The nanobody covered a patch of Kirola, a protein from the Asteroideae, where a strand near the N terminus runs beside a helix near the C terminus. The patch also takes in a loop and the edge of neighbouring strands.

Target sequence: MALVGKRVAQIDTKCNRDAFHRLLRYNPYDLCNVAPAHIQGCELHEGEWGAVGSILKWNWLVDGQPQHTKELIEFADENNKSITFRVLEGEIMQIYKRIAANVRADQNGENCLVTWTVEYEKINEDVPDPDSIIDFAYNLTKDIETHHLK

Starting nanobody: QVQLVESGGGSVQAGGSLRLSCAASGKTDGLQLLGWFRQAPGKEREGVAALNRITGSTYYADSVKGRFTVSLDNAKNTVYLQMNSLKPEDTALYYCAASGIYVEGEYFPNFIHYWGQGTQVTVSA

Folding the sequences together gives this model.
């Protein structure tokens, strides 16, 4: 069945590995200052910042479409600099039965190799693959890189 | 930003070989994907081969597997496409492509950030 799928995308960046993970996991409320074209806000809905099991409320923009999602930190690994956000509620749940994004930062010499993995299940065959989410992830990653190089 | 210049196109008889080159210049240190697309008359532009500059992973369209090889000379910022056992259906305008993002298992034009001007490959029966 072609409804369940995965997208894996990689971006080589000049980011500091630890700083990249820390921003997404512990300080995502700063993303509206770092990448304002893509993220307008992140609020703590339940739990604690950076804790597995916590729920965040995100305001973000993809292809000119505002998104308001509640997302669970489903997994995080401090050693591997990896974190998974699972969408619990939001506009994209109208077309995806399930959707989650993992982002992982690996050391690559002086650079940081960022890997985004989007796993999803479409509600039906007419739903497009989530290429717009991959574009969002790329642009977000590049804005973080630009901010860190200032 | 990044400029891509293809060379090596031309005419060849079926069963022959050609080697395409694409020199990348400008701010190339941010490139992750280097590869090749093609567009035959009346058809959509399609991915042919791609290389992840950082990991070395490669992708080939099913129609070219075993016949085409993509490779990279990092010192020259040049990506190559060795095309062997050419068929008339390989006739197309071949485009060099580069991107700051590498997407596994899919090679769609919408992820490409930079394009070359194209070089014609014509394979006669």

Every structure and binding effect here came from computation, with nothing measured. Numbering runs sequentially along each chain rather than following an antibody scheme. Each mutant was built from, and compared with, the best nanobody so far, called the working design.

The first mutant combined glycine 100 to phenylalanine with histidine 113 to methionine, both in CDR3. Gly100 had only grazed the target, while His113 packed against and hydrogen-bonded to target Tyr138. The pair was predicted to impair binding severely and was dropped. No reliable pose emerged, and neither mutation could be blamed individually.

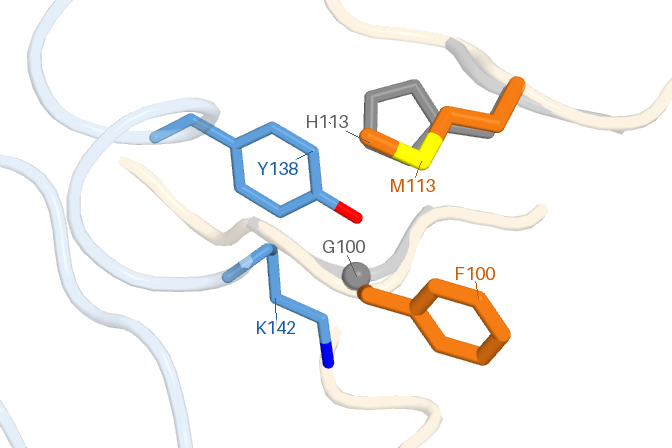
Glycine 100 to phenylalanine and histidine 113 to methionine, overlaid near target Tyr138 and Lys142, with old side chains gray, new ones orange and target residues blue. These views use one predicted model apiece and draw its polar contacts as dashes; the text counts only contacts that most of the models share.

Proline 109 to arginine changed a CDR3 residue with no stable target contact. Binding was predicted to improve greatly, and this became the working design. Arg109 made no stable contact either, but binder Tyr107 replaced Glu106 against target Arg7, and binder Phe111 reached target Asp135. Removing the proline may have let the loop settle differently.

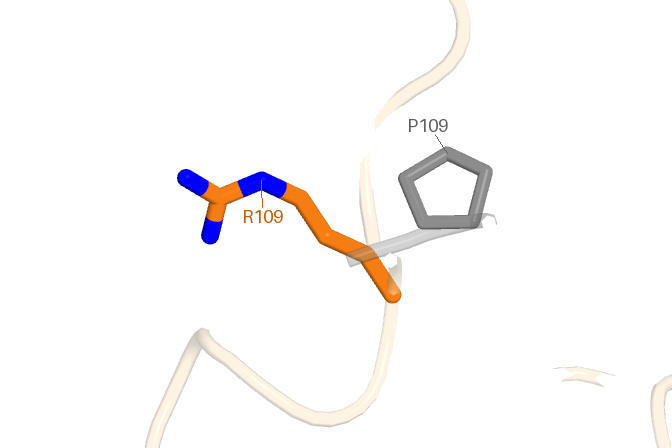
Proline 109 to arginine, overlaid, with no target residue close enough to draw.

Phenylalanine 111 to arginine replaced a CDR3 ring lying on the target helix at Asp131, Ile134 and Asp135. It was predicted to impair binding sharply. The arginine formed a salt bridge with Asp135 but left the other two, suggesting that a charge pair was a poor trade for broad packing.

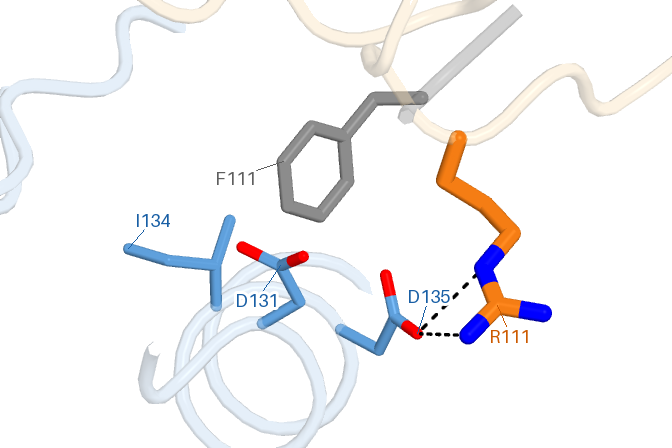
Phenylalanine 111 to arginine, beside target Asp131, Ile134 and Asp135.

Tyrosine 102 to glutamine altered a CDR3 residue whose backbone hydrogen-bonded to that of target Gln10. The prediction was a large impairment of binding. That bond survived, but others shifted: binder Asn52 lost Gln10, and binder Tyr107 left target Arg7. The ring may have supported the loops, though its own contacts did not explain the result.

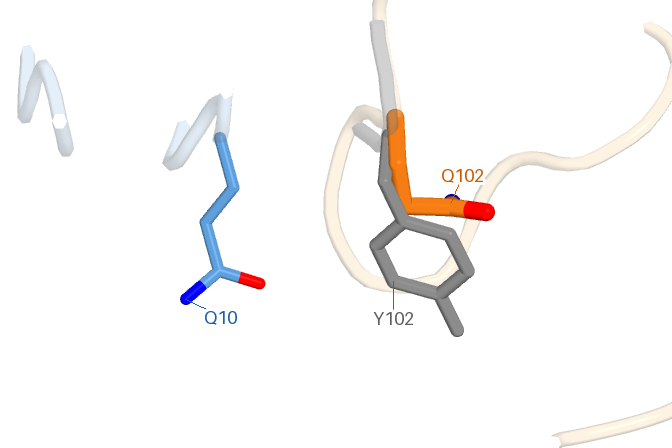
Tyrosine 102 to glutamine, beside target Gln10.

Next, isoleucine 54 to valine in CDR2 came with tyrosine 107 to histidine in CDR3. The old residues packed against target Asp12 and Arg7, respectively. Together they were predicted to improve binding, and both were kept. Both contacts persisted, and His107 added a hydrogen bond to Arg7. That bond plausibly helped, but neither mutation was tested alone.

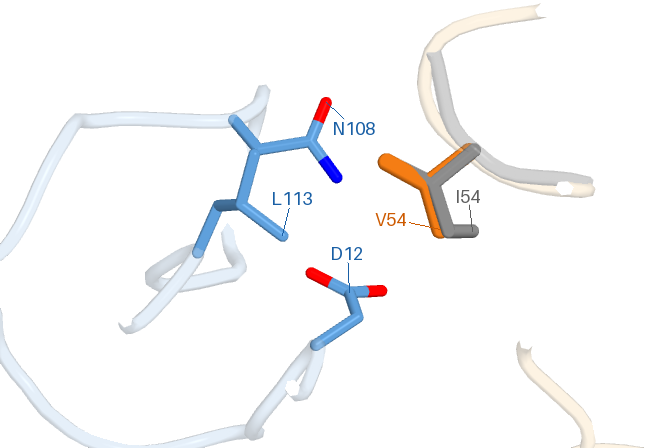
Isoleucine 54 to valine, near target Asp12, Asn108 and Leu113.

Glutamine 32 to leucine, in CDR1, replaced a residue that rested on target Gln10 and Ile11 and hydrogen-bonded to the backbone of Asp12. This was predicted to improve binding and joined the working design. Leucine kept the packing without the hydrogen bond, so a nonpolar side chain probably suited the spot beside Ile11 better.

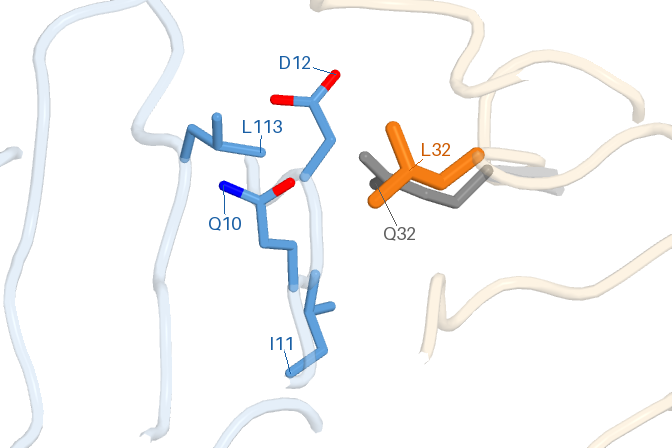
Glutamine 32 to leucine, near target Gln10, Ile11, Asp12 and Leu113.

Leucine 32 to histidine and valine 54 to serine then changed the residues covering target Gln10, Ile11 and Asp12. Predicted binding was heavily impaired. His32 hydrogen-bonded to the backbone of Asp12, and Ser54 also bonded to that residue. Polar groups pay to shed water, and these bonds may not have covered the cost, though the two effects could not be separated.

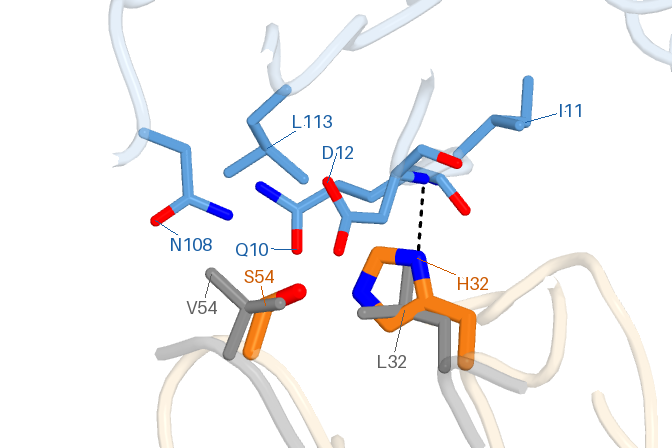
Leucine 32 to histidine and valine 54 to serine, near target Gln10, Ile11, Asp12, Asn108 and Leu113.

Phenylalanine 111 to arginine returned in the updated working design, where the ring still touched target Asp131, Ile134 and Asp135. It was predicted to impair binding, though less steeply than before. Arginine now formed salt bridges with both aspartates but again missed Ile134, pointing to the value of that hydrophobic contact.

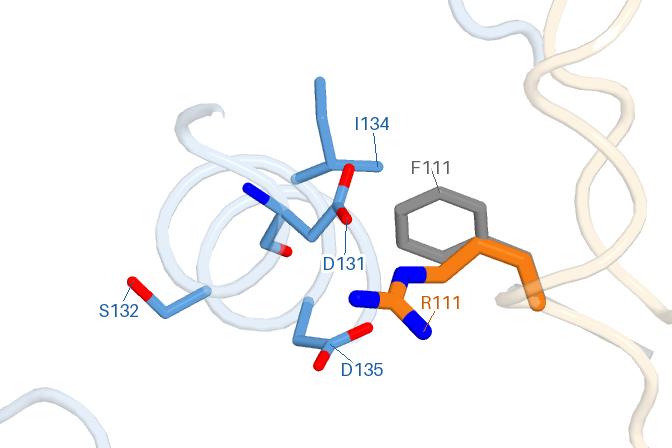
Phenylalanine 111 to arginine, near target Asp131, Ser132, Ile134 and Asp135.

Aspartate 29 to glutamate lengthened the CDR1 partner in a salt bridge with target Lys14. Predicted binding was essentially unchanged, so Asp29 stayed. The bridge persisted, presumably because the flexible lysine could meet either acid.

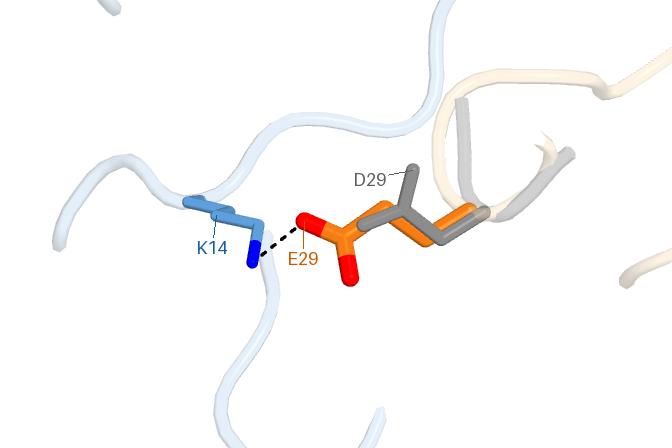
Aspartate 29 to glutamate, beside target Lys14.

Asparagine 110 to arginine replaced a CDR3 residue hydrogen-bonded to target Asp131. It made little predicted difference and was not kept. Arg110 packed on Asp131 and paired with target Asp135, while binder His107 retained only a backbone hydrogen bond to target Arg7. Gains and losses may have cancelled.

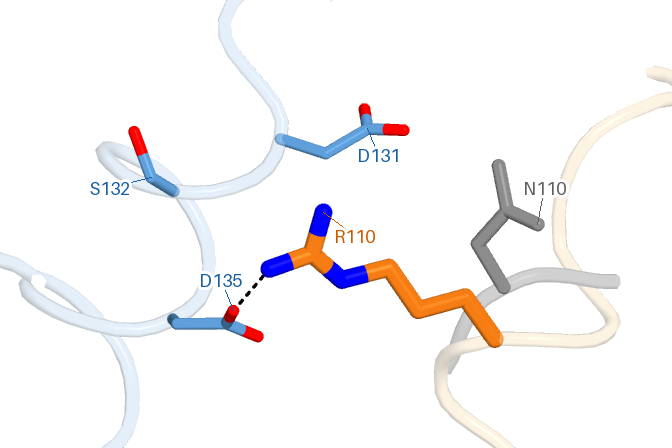
Asparagine 110 to arginine, near target Asp131, Ser132 and Asp135.

Asparagine 52 to leucine changed the CDR2 residue that hydrogen-bonded to target Gln10. A major impairment of binding was predicted. Leucine, similar in size but nonpolar, merely brushed Gln10, and binder Leu32 slipped off target Ile11. The amide's bond probably helped to seat this side of the nanobody.

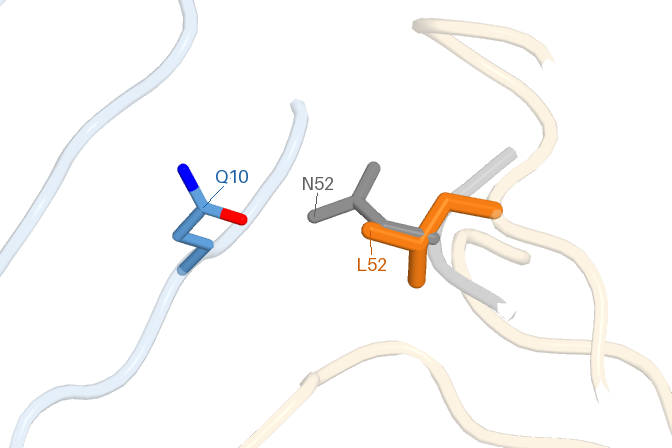
Asparagine 52 to leucine, beside target Gln10.

Asparagine 52 to threonine was paired with phenylalanine 111 to leucine, changing both the partner of target Gln10 and the ring on the helix. This mutant was predicted to impair binding greatly. Thr52 held no lasting contact, and Leu111 only skimmed target Asp135. Both may have been too short, but their shares of the loss were unknown.

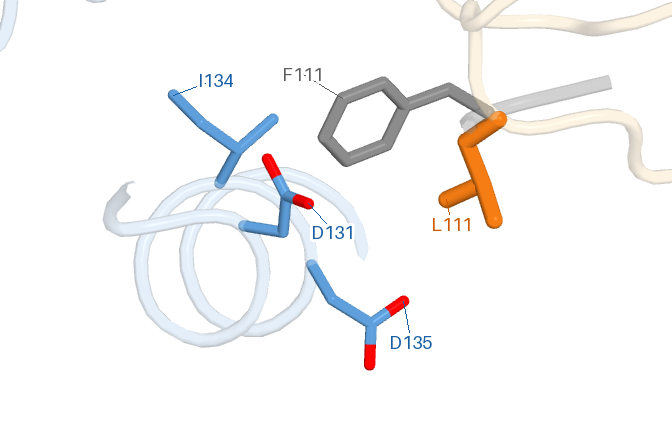
Phenylalanine 111 to leucine, beside target Asp131, Ile134 and Asp135.

Valine 103 to alanine trimmed a CDR3 residue in light contact with target Arg7, Val8, Ala9 and Ile134. Binding was predicted to be badly impaired. Alanine reached only Val8 and Ala9, and binder Ile101 lost target Ile11. Valine likely filled space between strand and helix despite touching each so lightly.

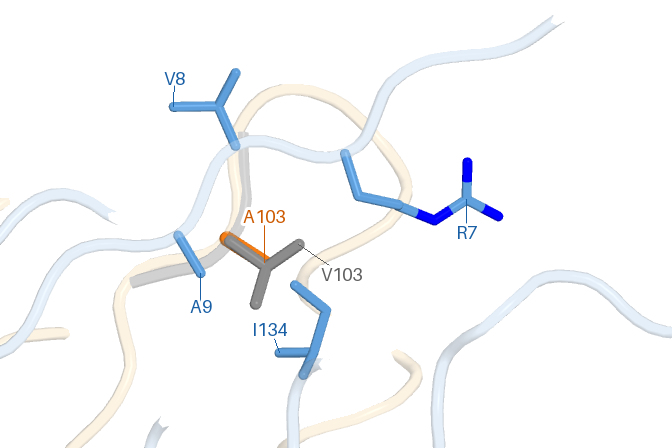
Valine 103 to alanine, near target Arg7, Val8, Ala9 and Ile134.

Glycine 100 to arginine added a long side chain where the binder had just grazed target Gln10, Ile11 and Tyr138. Binding was predicted to stay about level, and glycine remained. Arg100 packed on Tyr138 while binder Ile101 lost Ile11, perhaps an even exchange. Bulk at position 100 was therefore not necessarily harmful.

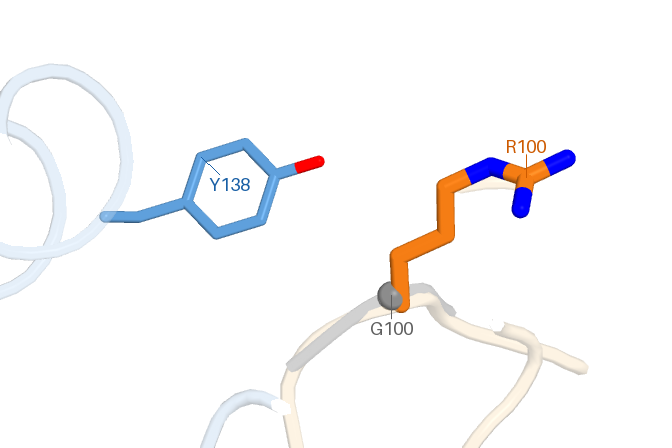
Glycine 100 to arginine, beside target Tyr138.

Valine 54 to histidine replaced the small side chain resting on target Asp12. It was predicted to impair binding and was discarded. Histidine left Asp12 for target Asn108 and Leu113, hydrogen-bonding to the former. Compact packing on Asp12 seemed to be worth more.

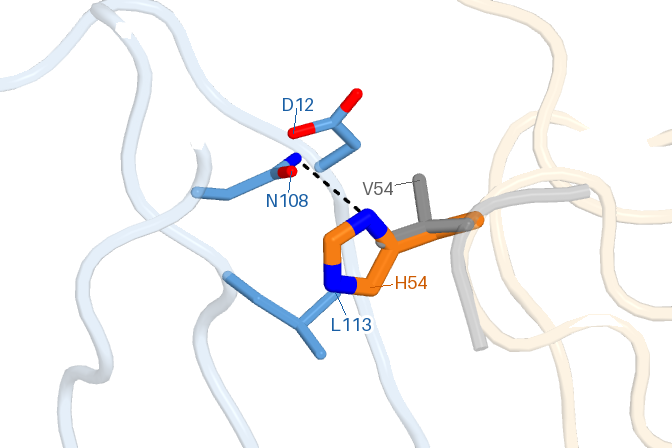
Valine 54 to histidine, near target Asp12, Asn108 and Leu113.

The best design overall carried glutamine 32 to leucine, isoleucine 54 to valine, tyrosine 107 to histidine and proline 109 to arginine. Its interface was confidently modelled, and its predicted binding was greatly improved over the start.

Final nanobody: QVQLVESGGGSVQAGGSLRLSCAASGKTDGLLLLGWFRQAPGKEREGVAALNRVTGSTYYADSVKGRFTVSLDNAKNTVYLQMNSLKPEDTALYYCAASGIYVEGEHFRNFIHYWGQGTQVTVSA

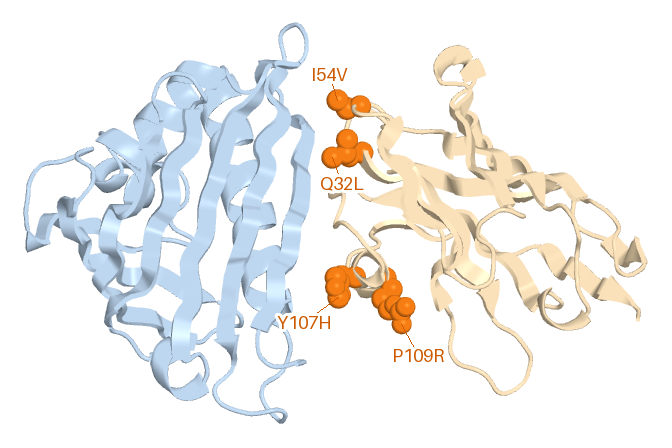
The final complex, with the target pale blue, the binder pale orange and changed side chains as orange spheres.

Against this target, the predictions favored a CDR3 that paired backbones with the strand, through binder Tyr102 and Glu104 against target Gln10 and Val8. Around that pairing they favored hydrophobic side chains: binder Leu32 and Ile101 on target Ile11, Val103 between strand and helix, a small aliphatic residue at 54 on target Asp12, and an aromatic at 111 on target Ile134.

Polar residues belonged at specific partners, above all binder Asn52 at target Gln10. The favored design also placed His107 at target Arg7, His113 at target Tyr138, and an acid at 29 facing target Lys14, and had arginine instead of proline at 109. The changes to avoid were shrinking Val103, swapping Tyr102 for glutamine, removing the amide at 52, and trading hydrophobic packing for extra hydrogen bonds or salt bridges.